# Mutations in a minibinder against an Opitutae SET domain methyltransferase

The target is a SET domain-containing protein-lysine N-methyltransferase from Opitutae.

Target sequence: MGSEWVRRGRSRIHGGGLYARKPIPKGTRVIEYVGERITKAEALRREQRRLAAGGSVYVFELNARYDIDGDVPWNLARLINHSCEGNCETDIIRGHIWIIASRDIAAGEELSYDYGFDYAEWRNHPCRCGSPKCVGYIVHQKHRWRVRKILKAERAASARAIRQKNAGASAASARRTRCASRP

Starting binder, 68 residues: MKVYMLTRARHYKDSKGRERVRVNFSLLFLDENNRELLEIFEEFDLTEEEYEKFLEAAAELKKFLESQ

Structure prediction before any mutation:
């Protein structure tokens, strides 16, 4: 279902995207995220199979019992990409998932929101949104410090491994030089 | 054999204001032709502390399964 506020276009972030057709005031209910209402178990099964097949997942949490599977062509909201500093937020109002402008949005600006994924599967969700707050992965902001800490430790371990390899190569080269100094 | 592990969690507060986590957990086992051999679904209702321990255990299980 379309919205007077948006137009479809190619994303600077990933694949397709939605753009503001005209200025959107803060607080506007821009577009609804729609789809099939499914149980948590069915949602997990669908997500598992789509990920195993290399596909994308469009499941959105609705309430304690149900999710919305937005993998349908008439759910244009599925085209809204993640950003760690999005210009939209989401809210569930009387059983409907709304994408809401979190600030004034200029005409032509790409819409985005923080998908807020749980920490559990953070490595599965690389992020290239370009935000200064981005840690390279889609994860709820309360967990970004954990991811940043892990990635810093991994970089440090890689740097140590490279230095040890280079030090070993230098030591081996020095030994060869001593042996070859009287050809 | 291919093994896929997926965890989904909903963080909430119970009626007494205590932090809880509703976890849906899945293991999917496929043969080399992507035919389903086994699918395991489990649901847990955990404290935040128990959820952290669950994630540690799940990570170790994933490492073991991927090393096969």
């Amino acid at each position: 279902m379309g919205s007077e506020w948006v137009r479809r276009g190619r994303s600077r972030i990933h694949g397709g995207g939605l753009y503001a057709r005209k200025p959107i005031p803060k607080g506007t209910r821009v577009i609804e995220y729609v789809g099939e209402r499914i149980t948590k178990a069915e949602a997990l099964r669908r997500e598992q199979r789509r990920l195993a097949a290399g596909g994308s997942v469009y499941v959105f949490e609705l309430n304690a019992r149900y999710d919305i599977d937005g993998d349908v062509p008439w759910n244009l909201a599925r085209l809204i990409n993640h950003s760690c500093e999005g210009n939209c937020e989401t809210d569930i109002i009387r059983g409907h998932i709304w994408i809401i402008a979190s600030r004034d949005i200029a005409a032509g600006e790409e819409l985005s929101y923080d998908y807020g994924f749980d920490y559990a599967e953070w490595r599965n969700h690389p992020c290239r949104c370009g935000s200064p707050k981005c840690v390279g992965y889609i994860v709820h902001q309360k967990h970004r410090w954990r991811v940043r800490k892990i990635l810093k430790a991994e970089r440090a371990a890689s740097a140590r491994a490279i230095r040890q390899k280079n030090a070993g190569a230098s030591a081996a080269s020095a030994r060869r030089t001593r042996c070859a100094s009287r050809p | 054999m291919k093994v896929y592990m997926l965890t989904r969690a909903r963080h909430y507060k119970d009626s007494k204001g205590r932090e809880r986590v509703r976890v849906n957990f899945s293991l999917l086992f496929l043969d080399e032709n992507n035919r389903e051999l086994l699918e395991i679904f489990e649901e847990f209702d955990l404290t935040e502390e128990e959820y952290e321990k669950f994630l540690e255990a799940a990570a170790e299980l994933k490492k073991f399964l991927e090393s096969q």

All structures and binding outcomes here are computer predictions, not measurements.

1. H11V replaces a histidine on the binder's first strand that hydrogen-bonds to the target's Asp118. For binding, this is a probable impairment, and a large one. The model cannot place the variant reliably, so there are no new contacts to inspect. Valine cannot make that hydrogen bond, which may explain the loss. The starting design remains the parent.

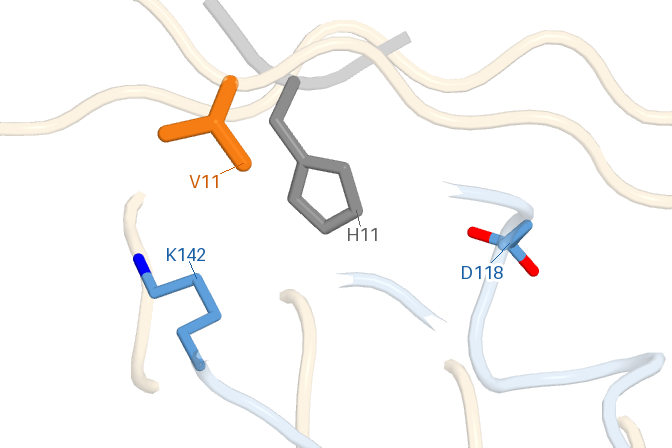
H11V beside the target's Asp118 and Lys142, with the old side chain in gray, the new one in orange and target residues in blue. Throughout, dashed lines are the polar contacts of just the one model drawn; a bond that most other predictions lack is treated as absent in the text.

2. L6V/R8N changes two positions on the same strand. The binder's Leu6 rests against the target's Leu44, Glu47, Gln48 and Glu121, while its Arg8 touches Leu44 and forms a salt bridge with Glu47. Carrying both mutations, the modelled complex appears far less stable than the parent's, and its geometry is uncertain. Both side chains are shorter and the positive charge is gone, but this variant cannot separate those effects. The pair is dropped.

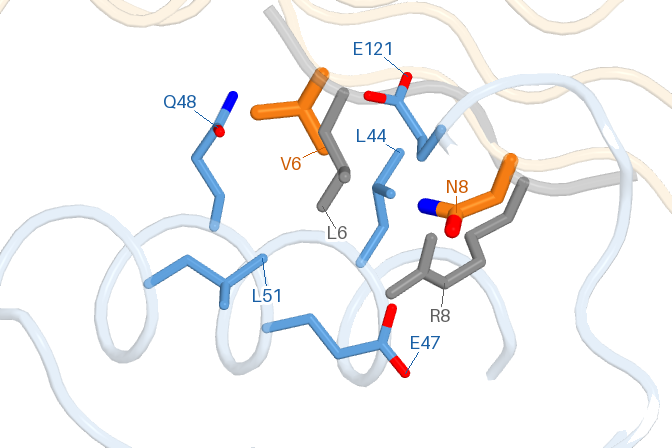
L6V/R8N laid onto the parent's pose, with the target's Leu44, Glu47, Gln48, Leu51 and Glu121.

3. H11K puts a lysine in place of the histidine that bonds to the target's Asp118. The model suggests that this severely hinders recognition, and it finds no dependable binding mode. Lysine could in principle pair with an aspartate, so histidine's shape and reach may matter more here than positive charge. His11 stays.

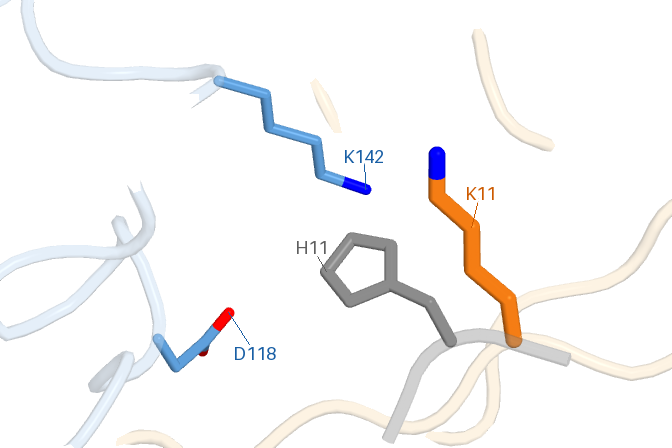
H11K with the target's Asp118 and Lys142.

4. A9Y enlarges a first-strand alanine that only grazes the target's Asp118. With it in place, the target is predicted to be engaged far worse than by the parent. No credible placement emerges to show why, though there may simply be too little room for an aromatic ring. Ala9 is retained.

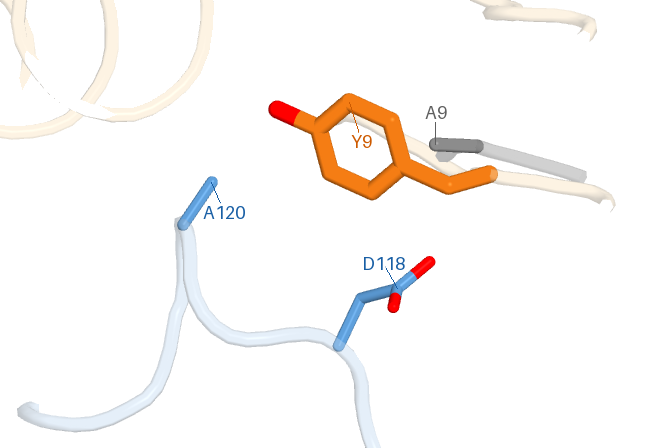
A9Y with the target's Asp118 and Ala120.

5. N24Y is on the binder's second strand, where the asparagine makes only glancing contact with the target's Lys40 and Leu44. The variant is predicted to bind more tightly. The tyrosine now lies against Lys40. A lysine's long aliphatic stem makes a good surface for a ring, and covering it plausibly accounts for the gain. This variant becomes the parent.

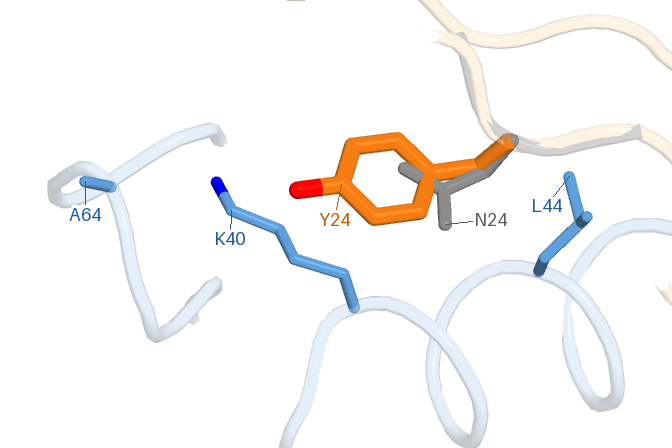
N24Y with the target's Lys40, Leu44 and Ala64.

6. Y4H/T7I returns to the first strand. The binder's Tyr4 touches the target's Ala52 and has a backbone hydrogen bond with Gln48, and its Thr7 sits against Ala120. Against the parent, the pair is predicted to make a better binder. His4 and Ile7 keep those same contacts, while the binder's Leu6 loses touch with the target's Leu51, so the contacts do not explain the gain. Isoleucine may suit the nonpolar Ala120 better than threonine, but neither mutation can be credited alone. Both are carried forward.

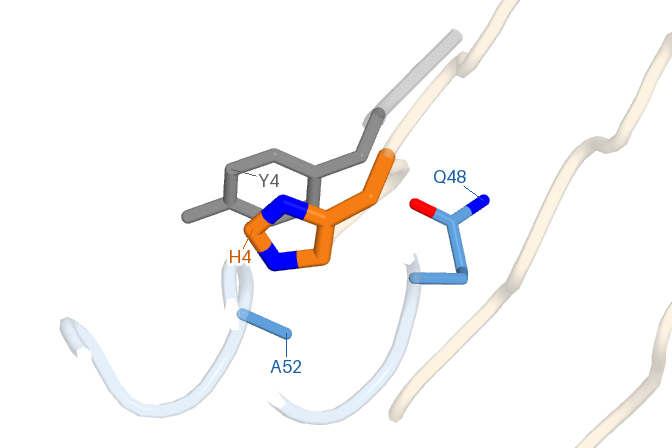
Y4H with the target's Gln48 and Ala52.

7. R8E/E52Q alters two charged residues. In this parent, the binder's Arg8 touches the target's Leu44 and forms salt bridges with Glu47 and Glu121, while Glu52, on the binder's helix, pairs with the target's Arg146. The result is a probable severe impairment of binding, with no trustworthy model of the complex. A glutamate at position 8 would face two like charges, and Gln52 cannot form a salt bridge. Either could contribute, and neither is kept.

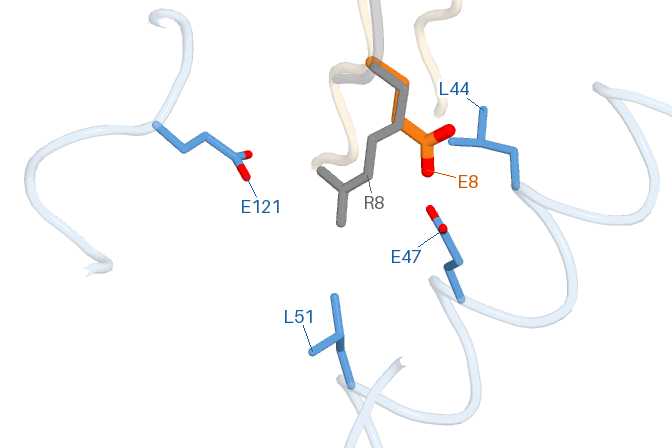
R8E laid onto the parent's pose, with the target's Leu44, Glu47, Leu51 and Glu121.

8. L27I/L55Y changes a second-strand leucine that just brushes the target's Gln48 and a helix leucine that lies against its Tyr119 and Ala120. The computed complex appears less stable than the parent's. Both new residues keep the old partners, but contacts shift around the target's Glu121. It loses its salt bridge with the binder's Arg8, gains one with Lys62 and now touches Leu6, which also regains the target's Leu51. That exchange may be unfavorable, though it cannot be assigned to either mutation. The parent stands.

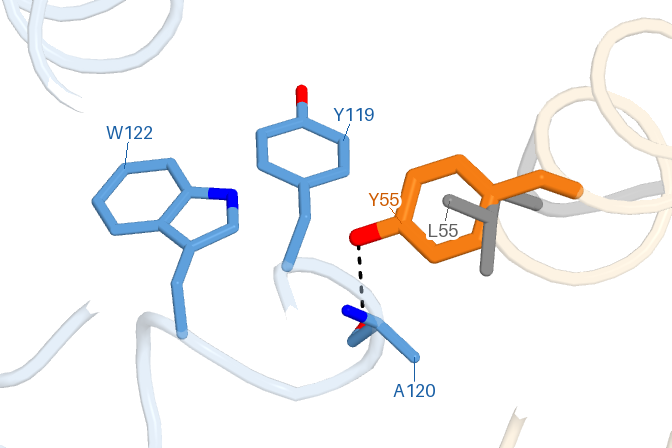
L55Y with the target's Tyr119, Ala120 and Trp122.

9. L6P/E52D changes the leucine lying against the target's Leu44, Glu47 and Gln48, and shortens the glutamate paired with its Arg146. The model suggests that recognition is essentially unaffected. Of the leucine's partners, Pro6 keeps only Leu44, while Asp52 holds the salt bridge and adds a hydrogen bond to the target's Tyr119. Elsewhere, the binder's His4 leaves Ala52 and rearranges its contact with Gln48, Ser26 loses its hydrogen bond to Gln48, and Tyr24 gains one to the backbone of the target's Ala64. Gains and losses may cancel, so this does not show that proline alone is harmless. The pair is not adopted.

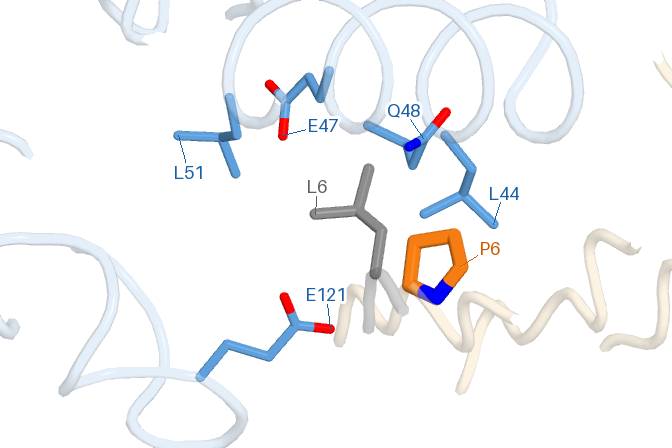
L6P with the target's Leu44, Glu47, Gln48, Leu51 and Glu121.

10. L6V, now on its own, trims the same leucine, whose partners are the target's Leu44, Glu47 and Gln48. The target is predicted to be engaged less well than by the parent. Valine still reaches all three residues, so the contacts give no clear cause. Its shorter, branched side chain may fit them less snugly. Leu6 stays.

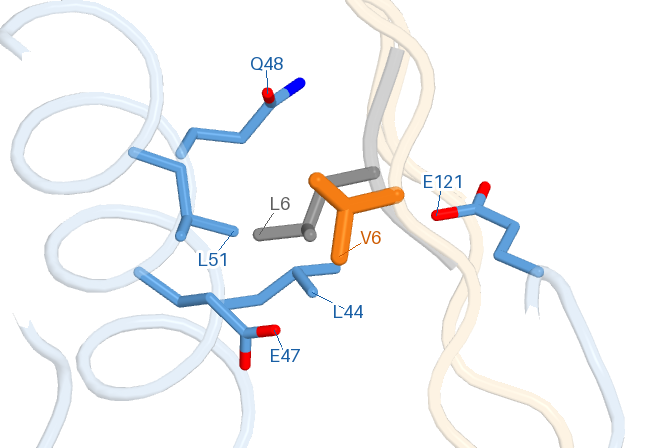
L6V with the target's Leu44, Glu47, Gln48, Leu51 and Glu121.

11. H11K is tried again in the current parent, where His11 still hydrogen-bonds to the target's Asp118. The variant is predicted to bind more loosely. This time the complex can be inspected: Lys11 finds no steady partner, and the binder's Arg8 loses its salt bridge with the target's Glu121. This supports the idea that a flexible cation cannot stand in for the histidine's hydrogen bond. The mutation is again set aside.

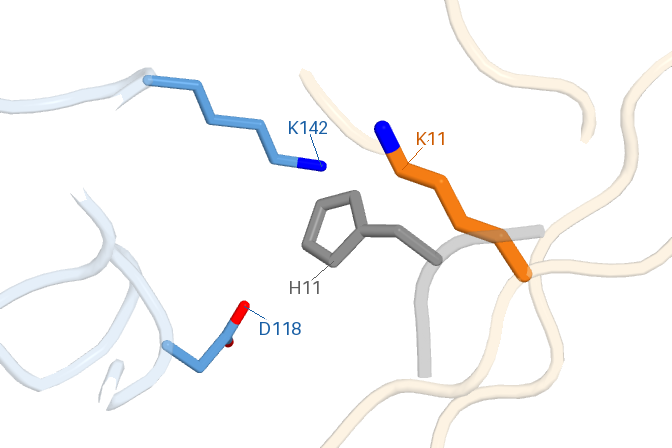
H11K in the current parent, with the target's Asp118 and Lys142.

12. F41M replaces a phenylalanine on the binder's third strand that rests on the target's Ala41 and Leu44. Against the parent, it is predicted to give a better binder. Methionine keeps both contacts and also reaches the target's Arg45. Its flexible chain probably follows the surface of this helix more closely than a rigid ring can. The variant becomes the parent.

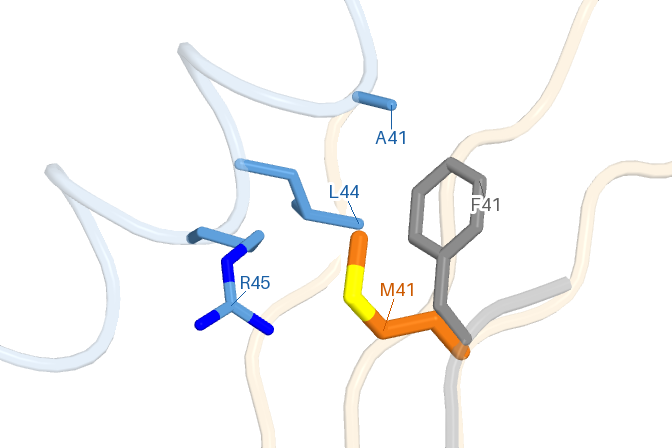
F41M with the target's Ala41, Leu44 and Arg45.

13. L6Y puts a larger residue at the site facing the target's Leu44, Glu47 and Gln48. For binding, it is a probable impairment. Yet Tyr6 keeps those partners, adds Leu51 and Glu121, and hydrogen-bonds to Glu47. The binder's Arg8 also gains contact with the target's Ala43 and a salt bridge with Asp67, while its Arg10 comes close to the like-charged Lys40. That repulsion, or the strain of fitting the ring, may outweigh the additions. Leu6 is retained.

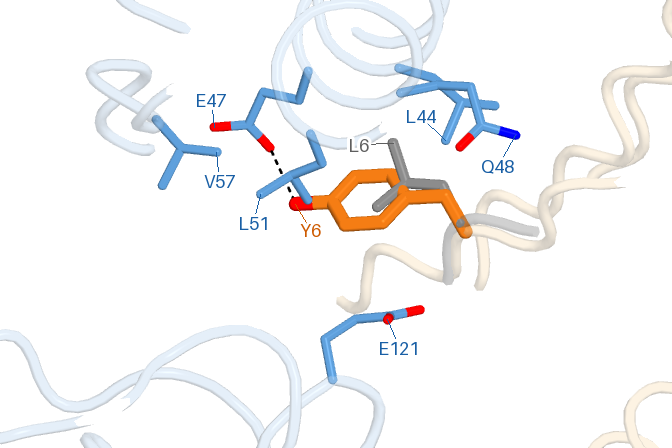
L6Y with the target's Leu44, Glu47, Gln48, Leu51, Val57 and Glu121.

14. H11T/E39F replaces the histidine bonded to the target's Asp118 and a third-strand glutamate that forms a salt bridge with its Arg49. Carrying both, the modelled complex appears much less stable than the parent's. Thr11 bonds to the target's Lys142 instead, and Phe39 settles on Leu44 and Arg45. The binder's Met41 loses Arg45, which now pairs with Glu36, and its Tyr51 gains contact with the target's Tyr119. Losing the Asp118 bond fits the earlier His11 results, but the lost salt bridge and altered Met41 packing could also count. Neither mutation is kept.

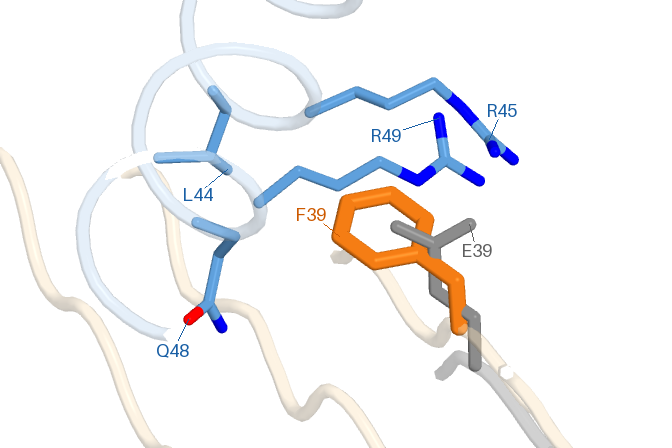
E39F with the target's Leu44, Arg45, Gln48 and Arg49.

15. L55F enlarges the helix leucine, which in this parent touches the target's Ala120. The model suggests that recognition hardly changes. Phe55 spreads across the target's Tyr119, Ala120, Trp122 and Ile150, while the binder's Tyr51 and Glu52 gain packing against Tyr119 and Arg146, respectively. There seems to be room for a ring, but the contacts do not explain why the extra packing brings no benefit. The parent is unchanged.

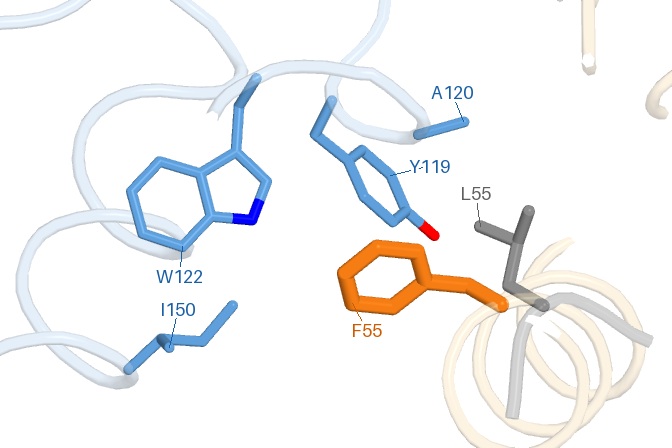
L55F with the target's Tyr119, Ala120, Trp122 and Ile150.

16. R10L replaces a first-strand arginine that lies against the target's Glu61 and Ala64. With it in place, the target is predicted to be engaged worse than by the parent. Leucine touches the same two residues. The likely difference is electrostatic, since arginine complements the acidic Glu61 even without a steady salt bridge, and leucine cannot. Arg10 stays.

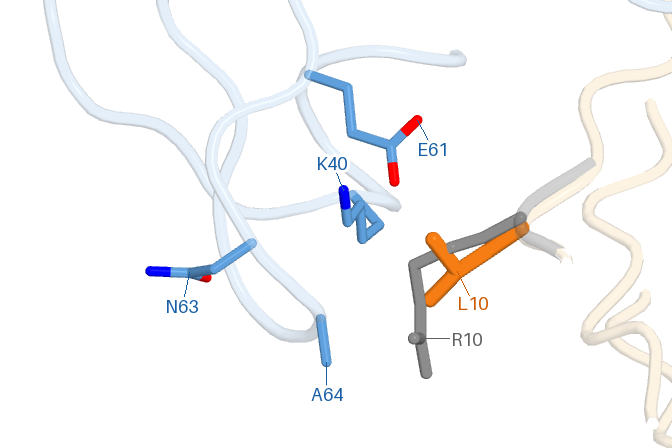
R10L with the target's Lys40, Glu61, Asn63 and Ala64.

The best design overall is variant 12, carrying Y4H/T7I/N24Y/F41M. It is predicted to bind far better than the starting design, and its interface is modelled with confidence.

Final sequence: MKVHMLIRARHYKDSKGRERVRVYFSLLFLDENNRELLEIMEEFDLTEEEYEKFLEAAAELKKFLESQ

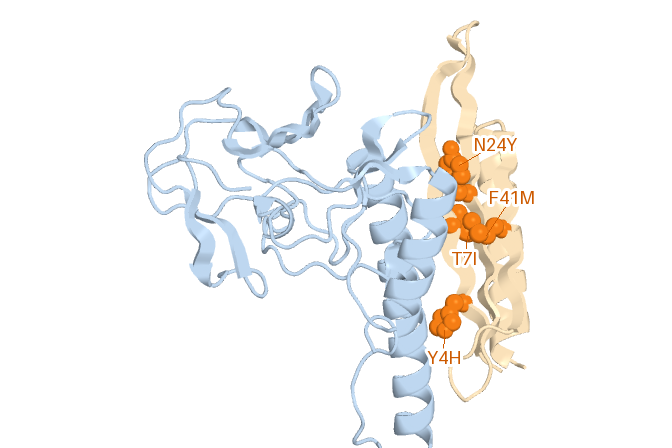
The final complex, with the target in pale blue, the binder in pale orange and side chains that differ from the start as orange spheres.

The predictions favor a binder that covers the target's helix from Lys40 to Ala52 with well-fitted, largely nonpolar side chains. That means tyrosine at binder position 24 over Lys40, methionine at 41 against Ala41, Leu44 and Arg45, and leucine at 6, where neither valine nor tyrosine does as well. His4 and Ile7, facing the target's Ala52 and Ala120, are favored as a pair.

Around this packing, the predictions favor complementary polar groups: the binder's His11 for the target's Asp118, Arg10 beside Glu61, and Arg8 for Glu47 and Glu121. The best design also has acidic residues at 36 and 39 for the target's Arg49, and at 52 for Arg146. Positions 8, 39 and 52 change only alongside other mutations and 36 is untested, so their individual importance is less certain.

The changes to avoid, on these predictions, are replacing His11, putting a bulky ring at position 9, and removing or reversing the positive charges that face the target's glutamates. Extra contacts alone are a poor guide, since they bring no predicted gain with Phe55 and accompany a loss with Tyr6.